User: The target is the divalent-cation tolerance protein CutA from Ruficoccus: MKQLMIGWTTVSNDIDARRLAEGLTRNKMAACVQVEGPIMSHYHWQGKDEVQPEFRLTVKFPPERGNDITEYLRRNHPYQVFQWVAMPLPVVAPEYLRWAGEVTGS
The starting design is a 72-residue minibinder: RKLEEIERRAVKNALRAYKMGFSEELILKTFRGYAKHYLRERAGSKKENVPFDEEEVQKLVDLYYEKYKKKR
Where do they meet?

Reply: Two binder helices and the adjoining loops face the target's S12–R19 stretch, a largely nonpolar patch around P38, M40, V51 and P53, and the L73–Q80 segment. All structures and outcomes here are model predictions, not measurements.

User: Is the binder mutant R16W+A17I+F22Y predicted to strengthen or weaken binding?

Reply: Predicted to weaken it greatly. All three original residues lie by target P38, with F22 also covering I39 and M40. Added bulk may crowd this patch, but the mutant cannot be placed reliably, so the cause is unclear.

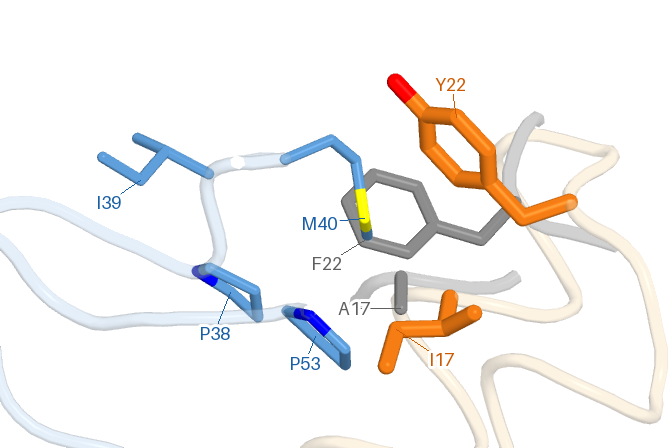
F22Y and A17I near target P38, I39 and M40, with old side chains gray, new ones orange and target residues blue. The close-ups each come from a single predicted structure, whose polar contacts are dashed; only those that persist from model to model count as bonds in the text.

User: Evaluate R9K+K47Y+E48W: better, worse or equivalent?

Reply: A much worse predicted binder. Position 9 loses its salt bridge to target D14, and position 47 its hydrogen bonds to the backbone of target R74, H77 and Y79. W48 trades a backbone bond with target P78 for contact with R19 and N76. Any of these could matter.

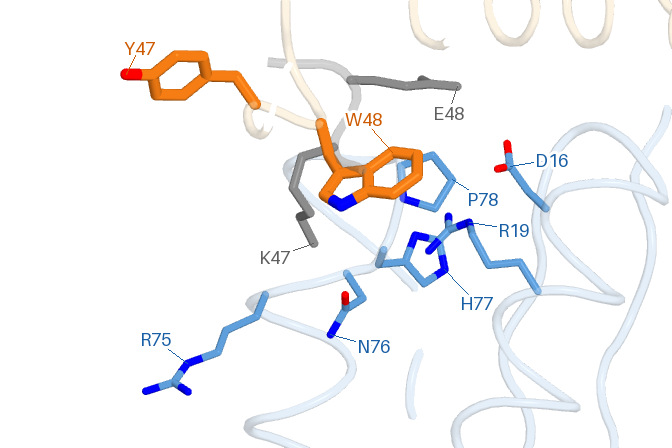
E48W and K47Y near target R19, N76 and P78, with the old binder laid onto the new pose.

User: What's the verdict on K29I?

Reply: Very unfavorable: much weaker predicted binding. Isoleucine, in the second helix, still touches target P53 but cannot replace lysine's hydrogen bond to the V51 backbone. New nonpolar contacts nearby apparently fail to compensate.

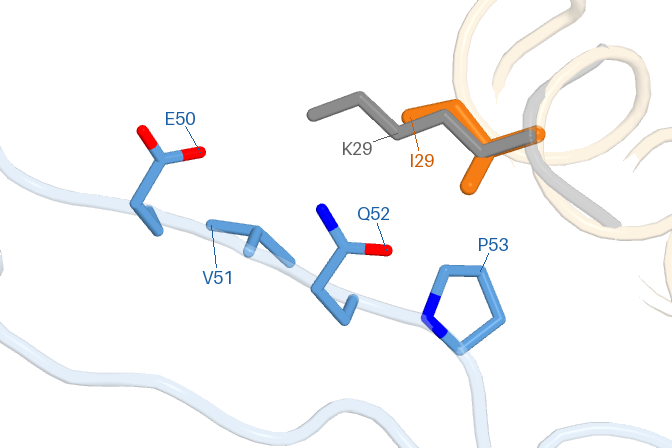
K29I beside target V51 and P53.

User: Which way does binding move with E24D+K46I+E48D?

Reply: No real change is predicted. Position 24 stays out of contact, and I46 touches target N76 without lysine's hydrogen bond. D48 keeps the bond to target P78, which uses the main chain. The starting design remains the running best.

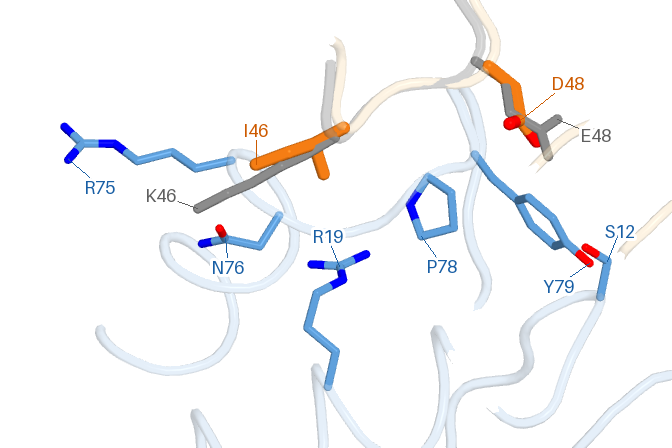
K46I and E48D near target N76 and P78.

User: Does R9Q+K47R+N49R strengthen or weaken binding?

Reply: It is predicted to weaken it. Neutral Q9 loses the salt bridge to target D14, while R49 keeps contact with target Q80. R47 retains the charge yet only grazes target R75, suggesting that lysine's backbone bonds depend on shape too.

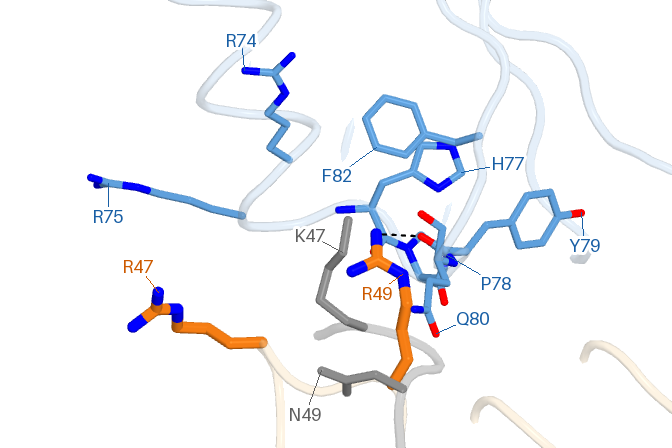
K47R and N49R near target R75 and Q80, with the old binder laid onto the new pose.

User: Is K46W better, worse or equivalent?

Reply: Worse, by prediction. This loop residue leaves target N76 for R19, while binder R40 loses its salt bridge to D16 and binder K47 its bond to Y79. Since the mutant with I46 fares no worse than the start, the ring's bulk disturbing its neighbors is the likelier cause.

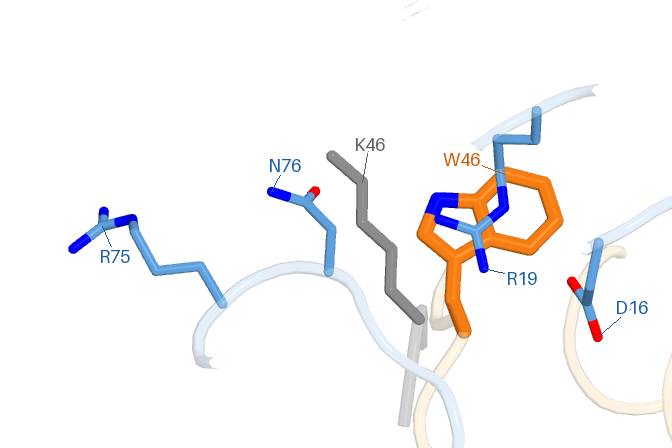
K46W near target D16, R19 and N76.

User: And the verdict on L26M?

Reply: Favorable: stronger predicted binding. Methionine keeps leucine's contacts with target M40 and V51 and adds Q52 and P53. Its longer, flexible chain probably fits this strand surface better. This becomes the running best.

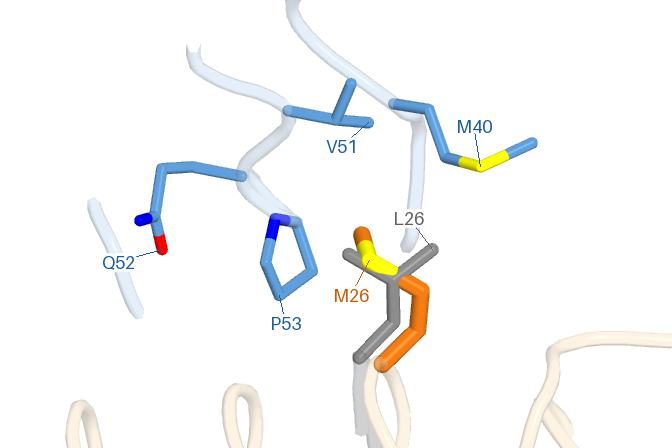
L26M against target M40, V51, Q52 and P53.

User: In which direction does Y34S take binding?

Reply: Sharply downward, in the prediction. From the second helix, tyrosine rests against target N13, D14 and I15 and hydrogen-bonds to both the side chain and backbone of D14. Serine keeps none of this, probably being too short to reach.

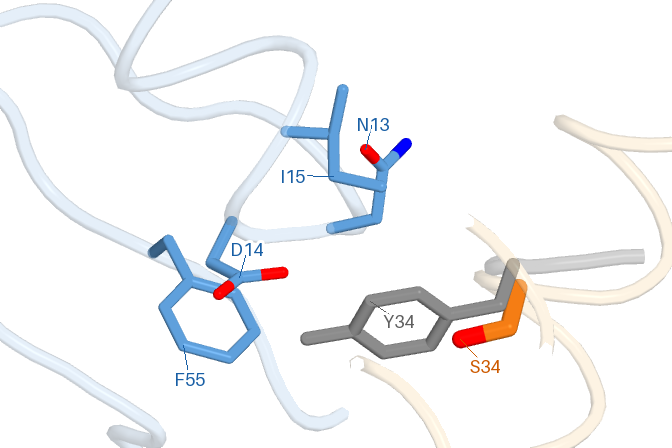
Y34S near target N13, D14 and I15.

User: Is E5Y+H37Y+E48D expected to strengthen or weaken binding?

Reply: Expected to strengthen it. Y5, in the first helix, gains contact with target I15. Y37 still meets target N13 and I15 and leans on D16, replacing histidine's hydrogen bond, while D48 holds target P78 as before. More aromatic cover for nonpolar I15 is plausible, though no mutation is isolated. All three enter the running best.

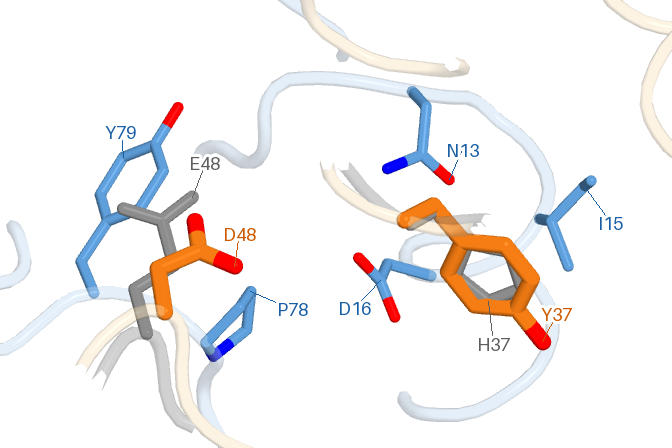
H37Y and E48D near target N13, I15, D16 and P78.

User: How does N49D compare?

Reply: Predicted to be equivalent. Either residue merely brushes target Q80, so the added charge has little to act on. It is not kept.

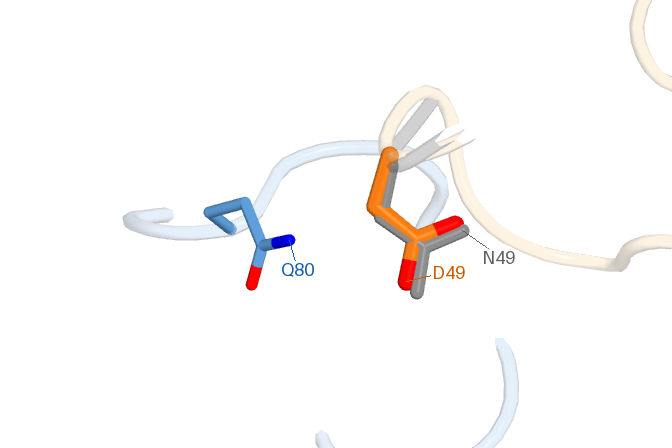
N49D near target Q80.

User: What's the verdict on K46T?

Reply: Indifferent: no real predicted change. Threonine gives up the hydrogen bond to target N76 and only skims the surrounding residues, so that bond seems dispensable. The running best keeps lysine.

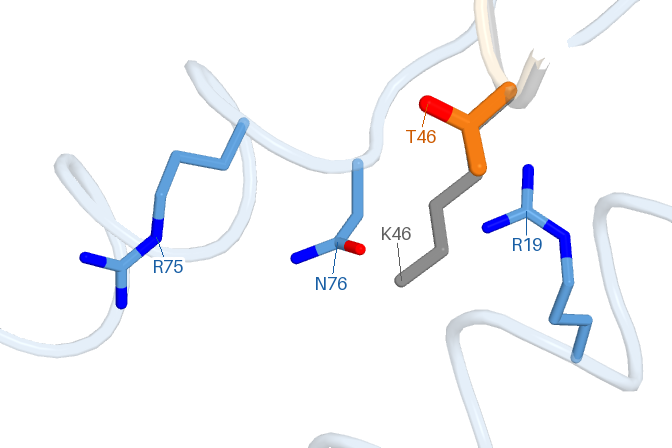
K46T near target R19, R75 and N76.

User: Does K59E shift binding either way?

Reply: No shift is predicted. This third-helix position makes no lasting target contact with either charge, and it stays lysine.

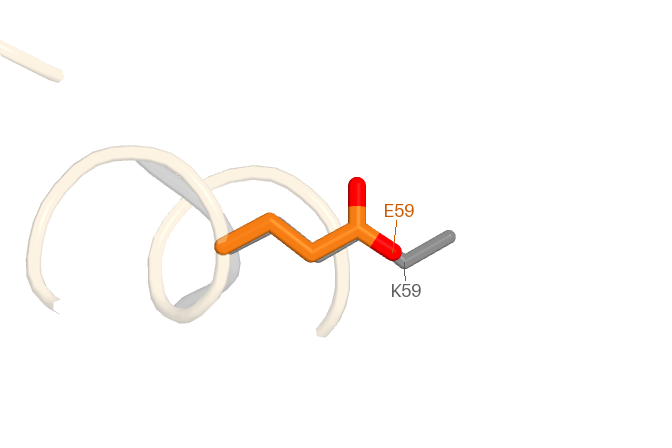
K59E, with no target residue close enough to draw.

User: Would N13L+F22Y+R40E strengthen or weaken binding?

Reply: It is predicted to weaken it greatly. Binder L13 still touches target F55 but cannot hydrogen-bond to D14. Y22 gains a bond to the target P38 backbone and loses I39. E40 replaces a salt bridge with like charge beside target D16. Lost polar pairing around these two aspartates is a plausible cause.

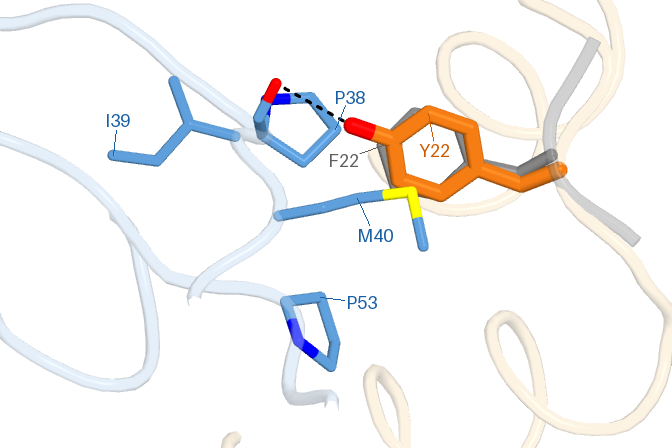
F22Y beside target P38, I39 and M40.

User: Evaluate I6V.

Reply: An equivalent predicted binder. Valine still reaches target I15 from the first helix, and losing binder G33's backbone bond to target N13 has no evident cost. The running best is unchanged.

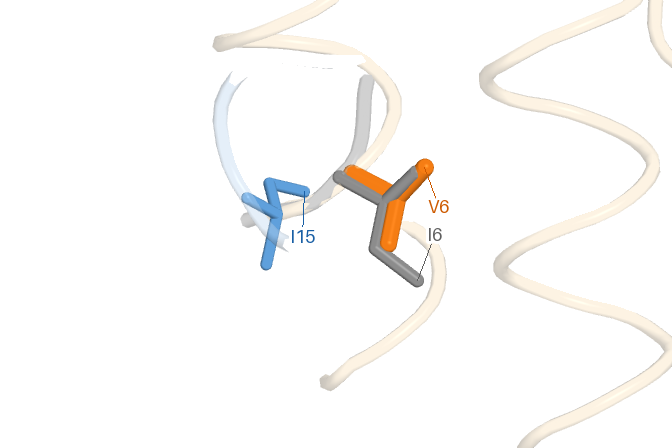
I6V beside target I15.

User: What's the verdict on A17L+Y34F+K47Y?

Reply: Very unfavorable: much weaker predicted binding. L17 presses on target P38, which binder F22 loses. F34 keeps ring contacts with target N13, D14 and I15 but loses the hydrogen bonds to D14. Y47 abandons lysine's backbone bonds for contact with target Y79 and Q80. Nonpolar contact seems a poor substitute here, though the blame cannot be divided.

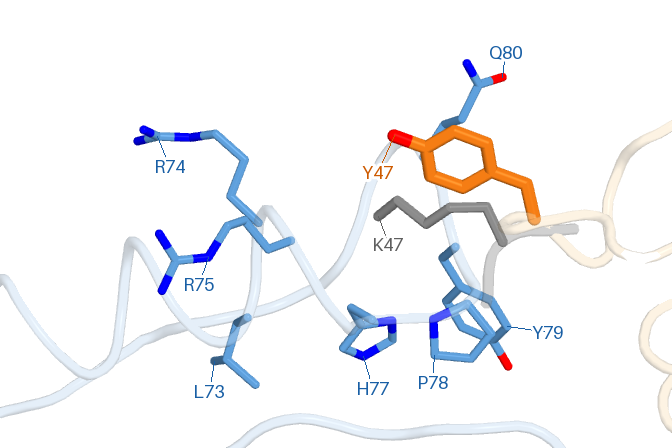
K47Y near target R74, H77, Y79 and Q80.

User: Which way does F22W+N49D+Y68F move binding?

Reply: Upward, as modelled. W22, in the loop between the first two helices, keeps target P38, I39 and M40 and extends to P53, which binder M26 relinquishes. D49 still just brushes target Q80, and position 68 stays off the interface. The larger ring is the likeliest contributor, but it is not tested alone. All three join the running best.

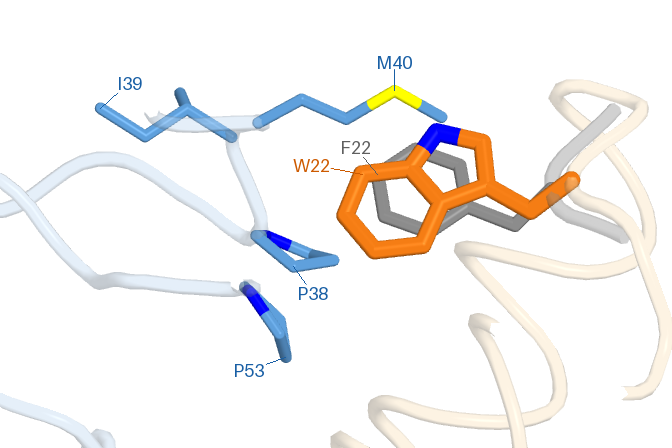
F22W against target P38, I39, M40 and P53.

User: Does I6V+M20S+R40Q strengthen or weaken binding?

Reply: Predicted to weaken it. V6 keeps target I15, S20 loses a faint touch on target P38, and Q40 forfeits the salt bridge to target D16. With I6V neutral earlier, the lost charge pair is the leading suspect, though M20S may contribute.

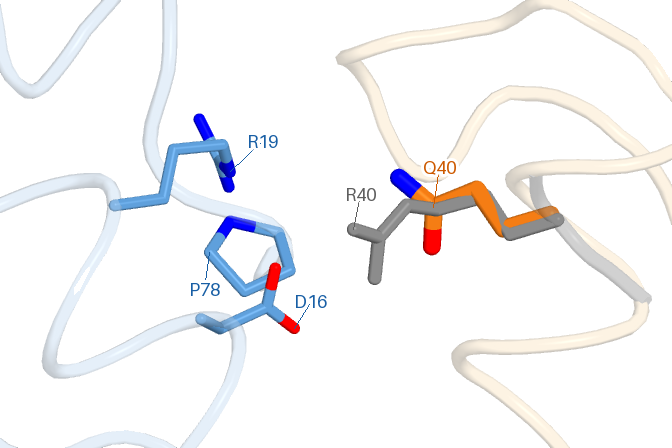
R40Q near target D16, R19 and P78.

User: Is G33N better, worse or equivalent?

Reply: A better predicted binder. Glycine, in the second helix, offers only a backbone bond to target N13. Asparagine instead nestles against target S12 and hydrogen-bonds to the backbones of S12 and P53. Its amide probably helps by bridging these two parts of the site. This becomes the running best.

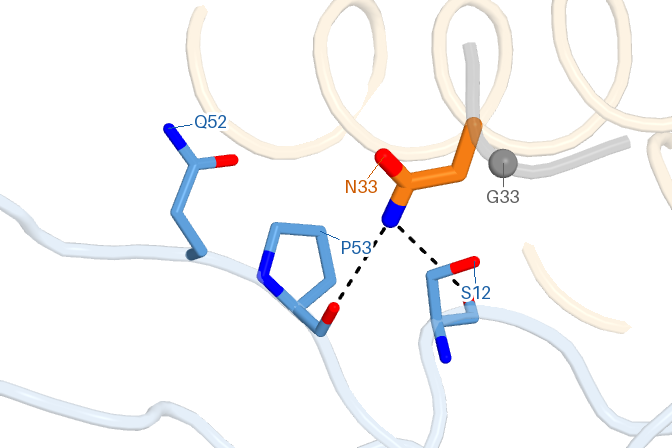
G33N beside target S12, Q52 and P53.

User: Which design is best overall?

Reply: The one carrying E5Y+F22W+L26M+G33N+H37Y+E48D+N49D+Y68F. It is predicted to bind far better than the start, with a confidently modelled interface.
Its sequence is: RKLEYIERRAVKNALRAYKMGWSEEMILKTFRNYAKYYLRERAGSKKDDVPFDEEEVQKLVDLYYEKFKKKR

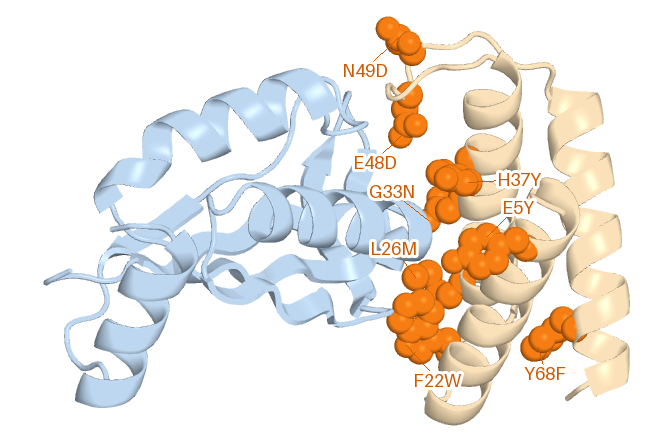
The final complex, with the target pale blue, the binder pale orange and side chains that differ from the start as orange spheres.

User: What does this target want from a binder?

Reply: The predictions favor broad nonpolar contact held in place by specific polar bonds. On the target's P38, M40, V51 and P53 patch, they favor methionine at binder position 26 and probably tryptophan at 22. Around target I15, they favor tyrosine at 34, probably also at 5 and 37, and accept isoleucine or valine at 6.

Target backbone groups are best met by binder K29 and N33, and apparently by K47 and the main chain at 48. Target D14 and D16 appear to want the binder's R9, N13, Y34 and R40 as partners, although most of that evidence comes from combined mutations.

The predictions argue against isoleucine at 29, a small residue at 34 and a bulky ring at 46, and less certainly against replacing K47 or removing the positive charge at 40. Threonine at 46, aspartate at 49 and glutamate at 59 make little predicted difference.